An antibody Fv against a TfoX N-terminal domain

The starting design is an antibody Fv set against the strands and adjoining loops of a TfoX N-terminal domain-containing protein from a Gemmatimonadota bacterium.

Target: MGFLCLRVEEQFFATCDHRTGELMVKLPRERVQELIDGGSAHPFAPSGQVFREWALVPERDEQRWAGLMAEARSFMEGT

Starting design: VH: EVQLVESGGGLVQPGGSLRLSCAASGFTLSKFFMSWVRQAPGKGLEWVSVIDDDGDIAYADSVKGRFTISRHNSKNTLYLQMNSLRAEDTAVYYCARLDFDGAVWGQGTTVTVSS VL: DIVMTQSPSFLSASVGDRVTITCRASQGVRSIFLAWYQQKPGKAPKLLIYAADNLQSGVPSRFSGSGSGTEFTLTISSLQPEDFATYYCQQRSYSSSWTFGQGTKLEIK

This is the structural model for those sequences.
């Protein structure tokens, strides 16, 4: 199965599809901005409005994805 | 049981205002992306607005500047304030929780904008 | 905005037929954001397929989805009487309004 949706309780914090090579992940606003500024993520911006705690990570990189998903899980559990 | 119930629809004249409510039960509304979706008589579905769990908001171009999505977390209720209503806003308005791997829909509330 | 164009807009078919509905996007959409809905008259839409090809719980296995990029399909492998409905695709692109296709009305012959 290529699609994955990860949750803490009912609230999702990451989704990816290995076929498209893309990860959507919930992170603290400052971390999202850091990834966007560094060129490693795109904003999630429906109708041009940036959703500040969501990042789209287009590069297929299993280690980076695992690290980011661990950060996101920690963010959800710590808040 | 997870449920969404819309209310506040009715008949209103062009240029008028109306506020729709959507009461959620069985889940905490502020933890999810919440949307309004409308459907004009005999027509297809049209997305109207979304608010995410952090409170970021987006609108369809057709309603920007006239409609405002909001929520009241302690009441577990989503709202749509509709101002400067036009005949083309006539529709059934659905409240929906549109997850990336699931969906919950209300039954809809009808808004008719007519002279 | 990304325009989602369904074909056909109207379809008449017999019980037991294989039915295919196509949704074409005016620019590439991400599979994780592509969904299919069924709607019967007077009722709210019901989610069938999420992330292009994942079957929602409780939806019969005769429904399936496929596609990526600009072309996505919904297939009903053997049409049943209860499948008369209107079907919509929806995309939720990261840089565009969330849009539905115009719908495909499916009637029994």
């Amino acid at each position: 199965m290529g699609f994955l949706c990860l949750r803490v309780e009912e609230q999702f914090f990451a989704t990816c599809d290995h076929r498209t090579g893309e990860l959507m992940v919930k992170l603290p606003r400052e971390r999202v901005q850091e990834l966007i500024d560094g060129g490693s993520a795109h904003p999630f911006a429906p109708s041009g409005q940036v959703f500040r705690e969501w990042a789209l990570v287009p590069e297929r990189d299993e280690q980076r994805w695992a690290g980011l998903m661990a950060e996101a899980r920690s963010f959800m559990e710590g808040t | 049981e997870v449920q969404l119930v819309e209310s506040g629809g009715g008949l209103v004249q062009p240029g008028g205002s109306l506020r729709l409510s959507c009461a959620a039960s069985g889940f905490t509304l502020s933890k999810f992306f919440m949307s309004w979706v409308r459907q004009a008589p005999g027509k297809g579905l049209e997305w109207v607005s979304v608010i995410d769990d952090d409170g970021d908001i987006a609108y369809a171009d057709s309603v920007k500047g006239r409609f405002t999505i909001s929520r009241h977390n302690s009441k577990n209720t989503l709202y749509l304030q509709m101002n400067s209503l036009r005949a083309e806003d006539t529709a059934v308005y659905y409240c929906a929780r549109l997850d990336f791997d699931g969906a919950v829909w209300g039954q809809g509330t009808t808004v008719t904008v007519s002279s | 905005d990304i325009v989602m164009t369904q074909s056909p807009s109207f379809l008449s078919a017999s019980v037991g037929d294989r039915v295919t509905i196509t949704c074409r996007a005016s620019q590439g959409v991400r599979s994780i954001f592509l969904a299919w809905y069924q709607q019967k008259p007077g009722k709210a839409p019901k989610l069938l397929i999420y992330a292009a090809d994942n079957l929602q719980s409780g939806v019969p296995s005769r429904f399936s989805g496929s596609g990526s990029g600009t072309e996505f399909t919904l297939t009903i492998s053997s049409l049943q009487p209860e499948d008369f409905a209107t079907y919509y695709c929806q995309q939720r692109s990261y840089s565009s309004s969330w849009t539905f296709g115009q719908g495909t009305k499916l009637e029994i012959k």

Numbering is sequential along each chain. Binder residues are labelled VH or VL, and unlabelled residues are the target's. All structures and binding outcomes here are computational estimates, and none has been measured.

VH Phe33 lies against Phe44, Phe51 and Trp54, while VH Phe100 covers Phe12 and Met24. VH aspartates pair with Arg7, Lys26, Arg29 and Arg52. VL surrounds Phe3 and follows the loop from Phe44 to Ser47.

The first design is VH K31Y/D52N. VH Lys31 in CDR-H1 rests on Gln11 and bonds to it through the backbone, and VH Asp52 in CDR-H2 touches Phe51. Predicted engagement of the target persists essentially unchanged. The tyrosine lies on Glu10 and Gln11, and the asparagine keeps Phe51, a contact that seems not to need a charge. The start remains the running best.

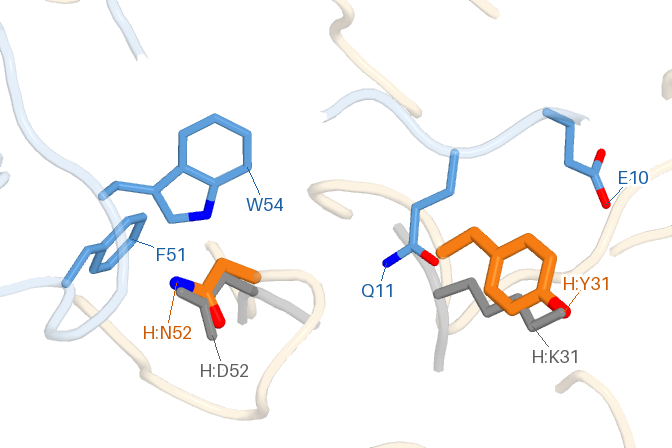
VH K31Y/D52N near Glu10, Gln11, Phe51 and Trp54, with old side chains gray, new ones orange and target residues blue. Only one of the repeated predictions is pictured each time, with dashes for its possible hydrogen bonds; a bond that most other predictions lack is treated as absent in the text.

Next, VH F100I joins VL D53H/S97F. VH Phe100 in CDR-H3 covers Phe12 and Met24, VL Asp53 pairs with Arg19, and VL Ser97 hydrogen-bonds to Ser47. The takeaway is that predicted binding deteriorates. The isoleucine trades Met24 for Phe3, the histidine meets Arg19 without a salt bridge, and the phenylalanine only grazes Ser47. Any of these losses could be responsible.

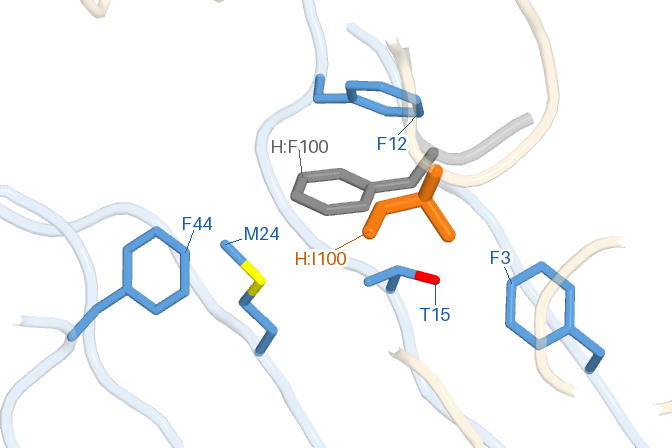
VH F100I with Phe3, Phe12, Thr15, Met24 and Phe44.

VH Y59L comes with VL I32L. VH Tyr59 bonds to Ser47 through its backbone, and VL Ile32 in CDR-L1 touches Phe3 and Asp17. Modeling suggests that the binder gains affinity, and this becomes the running best. VH Leu59 keeps the backbone bond, while VL Leu32 contacts Phe3, Thr15 and Cys16. Leucine's branching may suit that strand better, though neither mutation is tested alone.

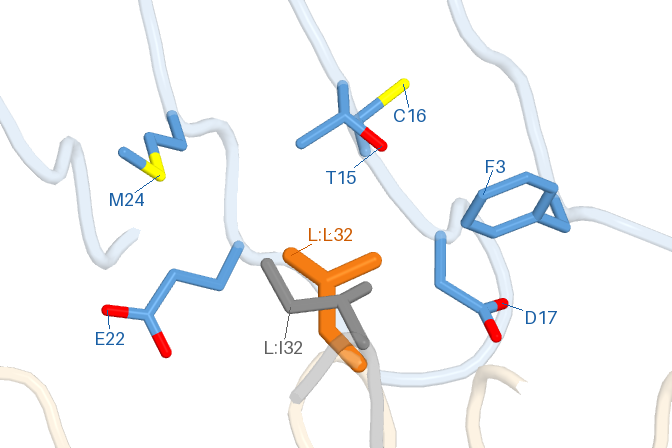
VL I32L with Phe3, Thr15, Cys16 and Asp17.

VH D53E/F100K alters an aspartate bonded to Gln11, Lys26 and Trp54, and the ring over Phe12, Thr15 and Met24. Modeled engagement wanes sharply. The glutamate keeps Lys26 and Trp54 but loses Gln11. The lysine retains the ring's neighbours, but placing a charge on this largely nonpolar patch is probably costly.

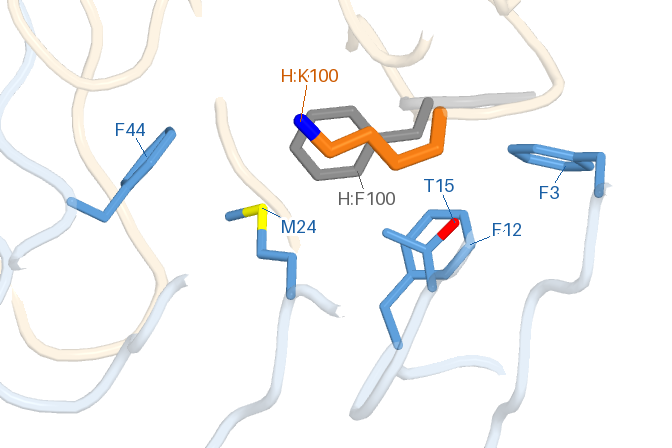
VH F100K with Phe12, Thr15 and Met24.

The following design combines VH D54A and VL S95N. VH Asp54 pairs with Arg29 but also sits close to Glu53, and VL Ser95 in CDR-L3 skims Ala45 and Gly48. Here predicted binding improves, and both mutations enter the running best. The alanine rests on Glu53, while the asparagine remains marginal. Relief of repulsion between the acids may outweigh the lost salt bridge.

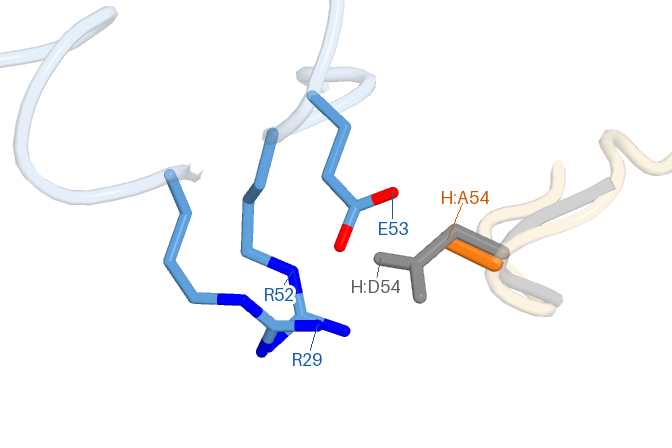
VH D54A with Arg29, Arg52 and Glu53.

VH F32V/D101S is paired with VL S31K. VH Phe32 leans on Glu10, VH Asp101 touches Phe3 and Cys5 and pairs with Arg7, and VL Ser31 brushes Thr20 and Glu22. The models indicate a large loss of affinity. The valine hardly reaches Glu10, the serine offers Arg7 only a hydrogen bond, and the lysine approaches Arg19. Weaker charge pairing and new repulsion plausibly add up.

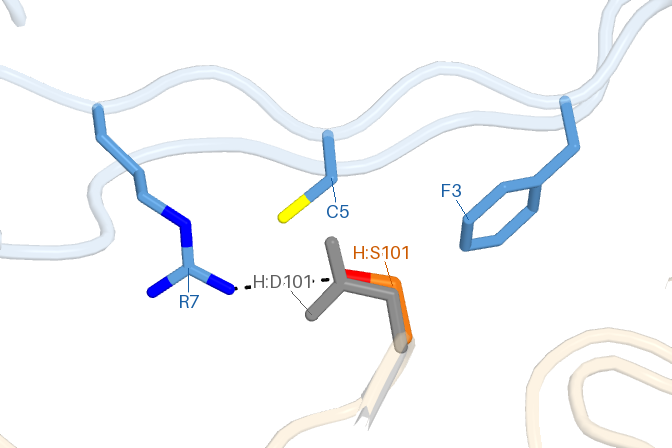
VH D101S with Phe3, Cys5 and Arg7.

In VH F27G/A58R, the outgoing VH Phe27 only skirts Glu10, whereas VH Ala58 fits against Pro46 and Phe51. Engagement is predicted to fall steeply. The arginine lies on Val50 instead, and VH Leu59 loses its bond to Ser47. A long side chain may crowd this loop, and the glycine, which makes no lasting contact, may loosen CDR-H1.

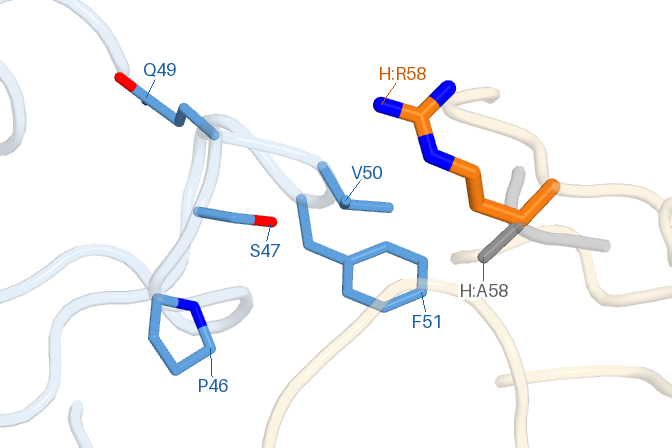
VH A58R with Pro46, Ser47, Val50 and Phe51.

VH F27G/D53E/A58K revisits both positions and also changes VH Asp53, the partner of Gln11 and Lys26. The computed verdict is that binding deteriorates severely. No reliable placement emerges, so new contacts cannot be read. Each mutation repeats or resembles one from an earlier steep decline, and their effects cannot be separated.

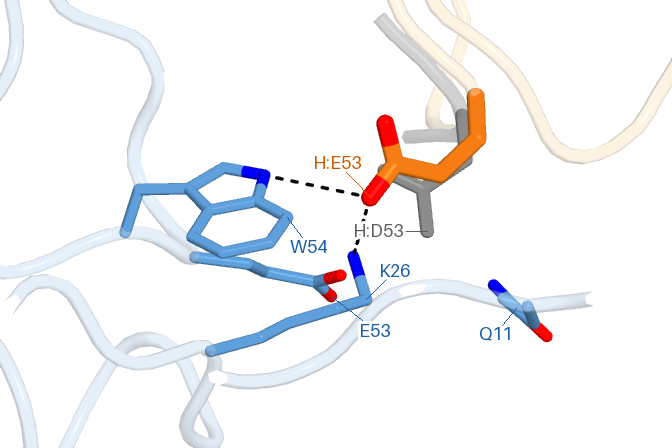
VH D53E with Gln11, Lys26, Glu53 and Trp54.

VH D101L with VL A51H replaces the acid facing Arg7 and a CDR-L2 alanine on Phe3. Modeling suggests that the binder loses affinity. The leucine touches Cys5 and Phe12, the histidine meets Thr15, and both leave Phe3. As with serine at VH 101, the Arg7 salt bridge disappears, a likely contributor to both declines.

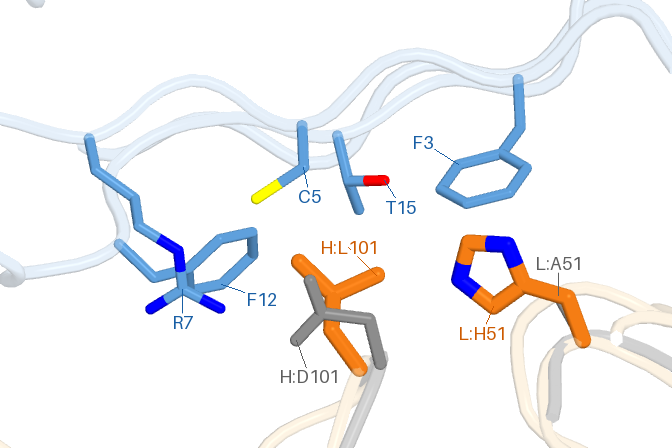
VH D101L and VL A51H with Phe3, Cys5, Arg7, Phe12 and Thr15.

Another design joins VH D56Y to VL R30Q/N95Y. VH Asp56 touches Phe51 and binds both the side chain and backbone of Arg52, VL Arg30 pairs with Glu22, and VL Asn95 grazes Ala45. Predicted engagement stays about level, leaving the running best in place. VH Tyr56 lies on Phe51 and Arg52, VL Gln30 still touches Glu22, and VL Tyr95 stays peripheral. The lost salt bridges may be worth little, or packing may compensate.

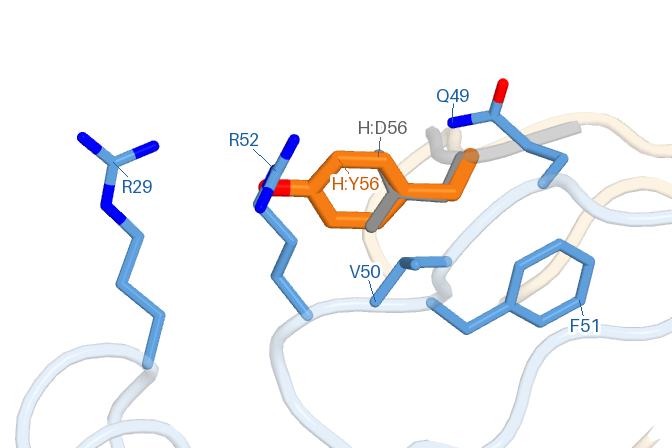
VH D56Y with Phe51 and Arg52.

VH D53L/L59N accompanies VL S31Y. VH Asp53 bonds to Gln11 and Lys26, VH Leu59 holds Ser47 through its backbone, and VL Ser31 lies lightly by Thr20 and Glu22. The upshot is weaker predicted binding. VH Asn59 preserves the backbone bond, and the tyrosine spreads over Asp17, Arg19 and Thr20. VH Leu53 touches Gln11 and Lys26 but cannot bond to them, which may explain the decline.

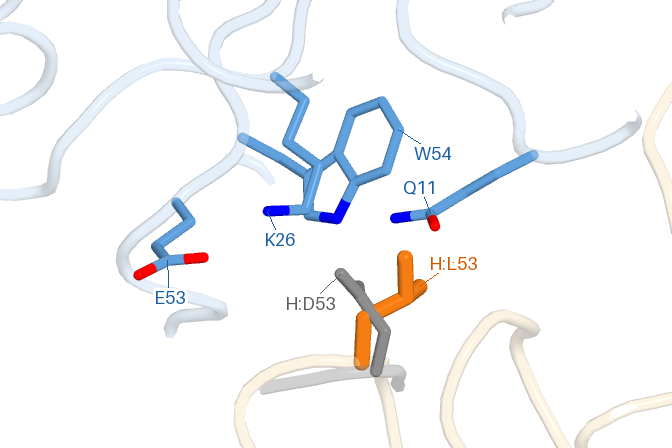
VH D53L with Gln11, Lys26, Glu53 and Trp54.

Then come VH I57K/L59E and VL F33I. VH Ile57 skims Gln49 and Phe51, VH Leu59 bonds to Ser47, and VL Phe33 covers Met24, Phe44 and Leu56. In the models the binder retains its affinity, and the running best stands. Both new VH residues hydrogen-bond to Gln49, and the Ser47 bond survives, while the isoleucine has no consistent partner. Polar gains may offset lost packing.

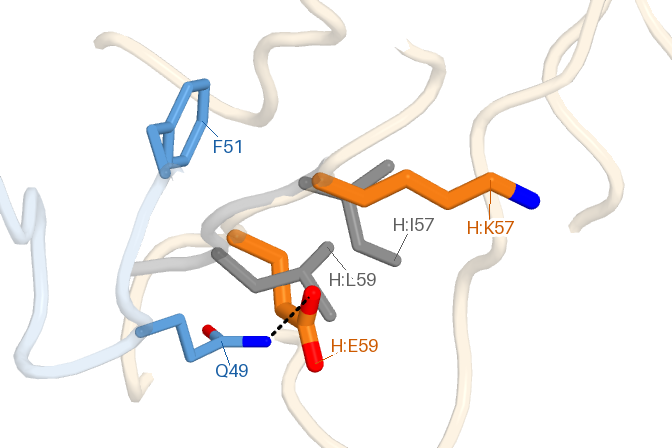
VH L59E/I57K with Gln49 and Phe51.

VH F33Y/D52M changes the ring among Phe12, Met24, Phe44, Phe51 and Trp54, along with an aspartate that touches Phe51 and bonds to Trp54. Computed engagement drops drastically, and the complex has no dependable arrangement. A buried hydroxyl or a bulky methionine could disturb this cluster, but no contacts are available to check either idea.

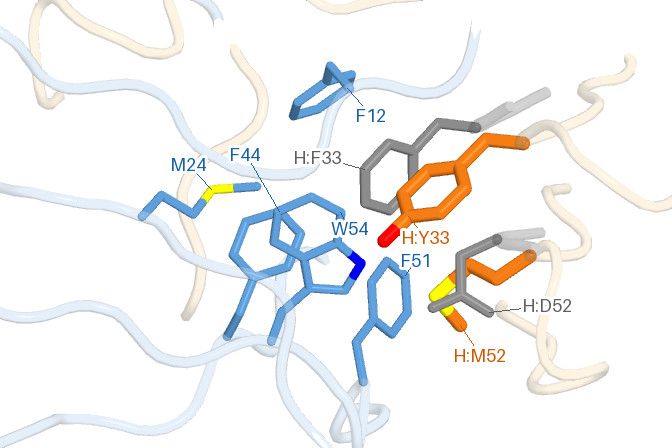
VH F33Y/D52M with Phe12, Met24, Phe44, Phe51 and Trp54.

VH D99E is combined with VL Y94S. VH Asp99 now scarcely reaches Arg7, while VL Tyr94 lies on His42, Phe44 and Leu56 and bonds to Ala45 backbone to backbone. On balance, predicted binding holds steady, and neither mutation is kept. The longer glutamate forms a salt bridge with Arg7, and the serine retains Phe44 and Ala45. The tyrosine ring may be dispensable, or the changes may cancel.

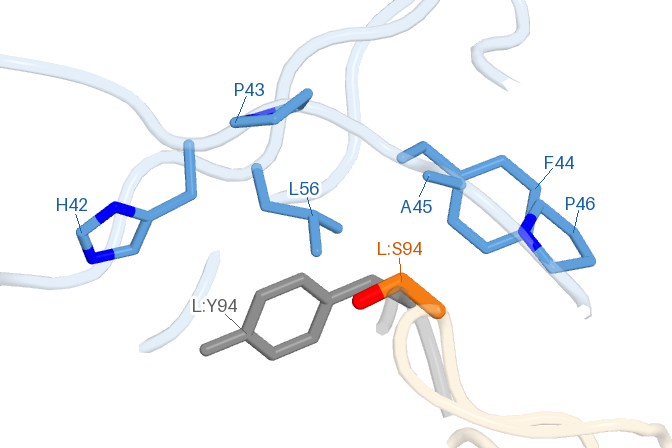
VL Y94S with His42, Phe44, Ala45 and Leu56.

VH F33W is joined by VL R30S/Y94S. These replace the ring in the aromatic cluster, the arginine paired with Glu22, and the tyrosine on His42, Phe44 and Leu56. Modeling suggests a gain in affinity, making this the running best. The tryptophan contacts Met24, Phe44, Phe51 and Trp54, and its larger face may fill the site better. VL Ser30 hydrogen-bonds to Glu22, and VL Ser94 to the backbone of Pro43 and Ala45. No mutation can be credited alone.

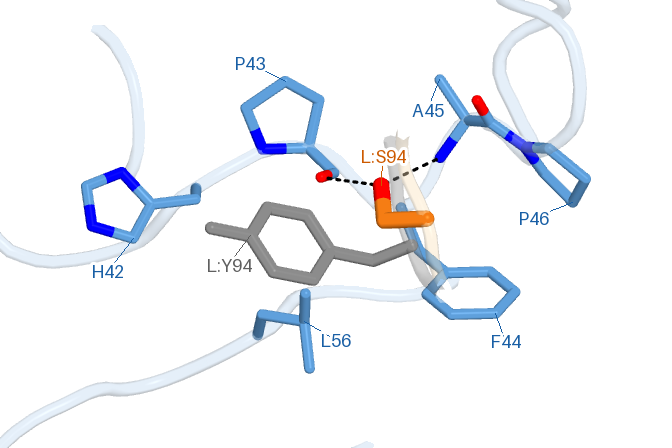
VL Y94S with His42, Pro43, Phe44 and Ala45.

This last design is the best overall, with a confidently modeled interface and far stronger predicted binding than the start. It carries VH F33W/D54A/Y59L and VL R30S/I32L/Y94S/S95N.

Final design: VH: EVQLVESGGGLVQPGGSLRLSCAASGFTLSKFWMSWVRQAPGKGLEWVSVIDDAGDIALADSVKGRFTISRHNSKNTLYLQMNSLRAEDTAVYYCARLDFDGAVWGQGTTVTVSS VL: DIVMTQSPSFLSASVGDRVTITCRASQGVSSLFLAWYQQKPGKAPKLLIYAADNLQSGVPSRFSGSGSGTEFTLTISSLQPEDFATYYCQQRSSNSSWTFGQGTKLEIK

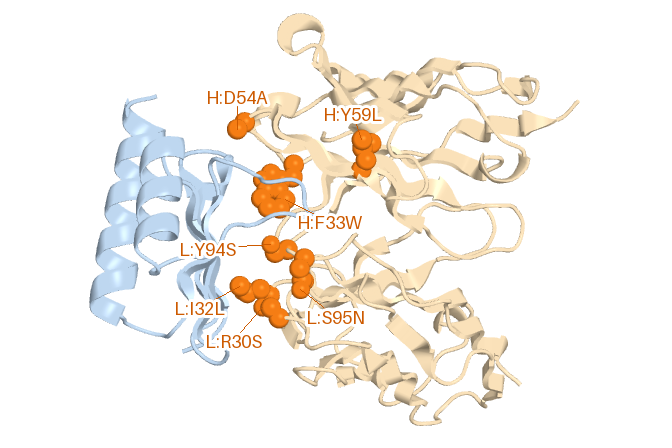
The whole final complex, target pale blue and binder pale orange, with side chains that differ from the start as orange spheres.

For this target, the predictions favor large nonpolar rings at the centre: tryptophan at VH 33 against Phe44, Phe51 and Trp54, and phenylalanine at VH 100 over Phe12 and Met24. Around them they favor aspartate at VH 53 for Gln11 and Lys26, aspartate at VH 101 for Arg7, and leucine at VL 32 beside Phe3. Alanine suits VH 54, next to Glu53, and VH 58, against Pro46. VH 59 binds through its backbone and accepts varied side chains, while small polar residues serve at VL 30 and VL 94.

Since every mutation was tried in combination, the cautions are inferences. The models argue against a charge at VH 100, a long basic residue at VH 58, glycine at VH 27, a positive charge near Arg19, the pair VH F33Y/D52M, and replacing the aspartates at VH 53 and VH 101.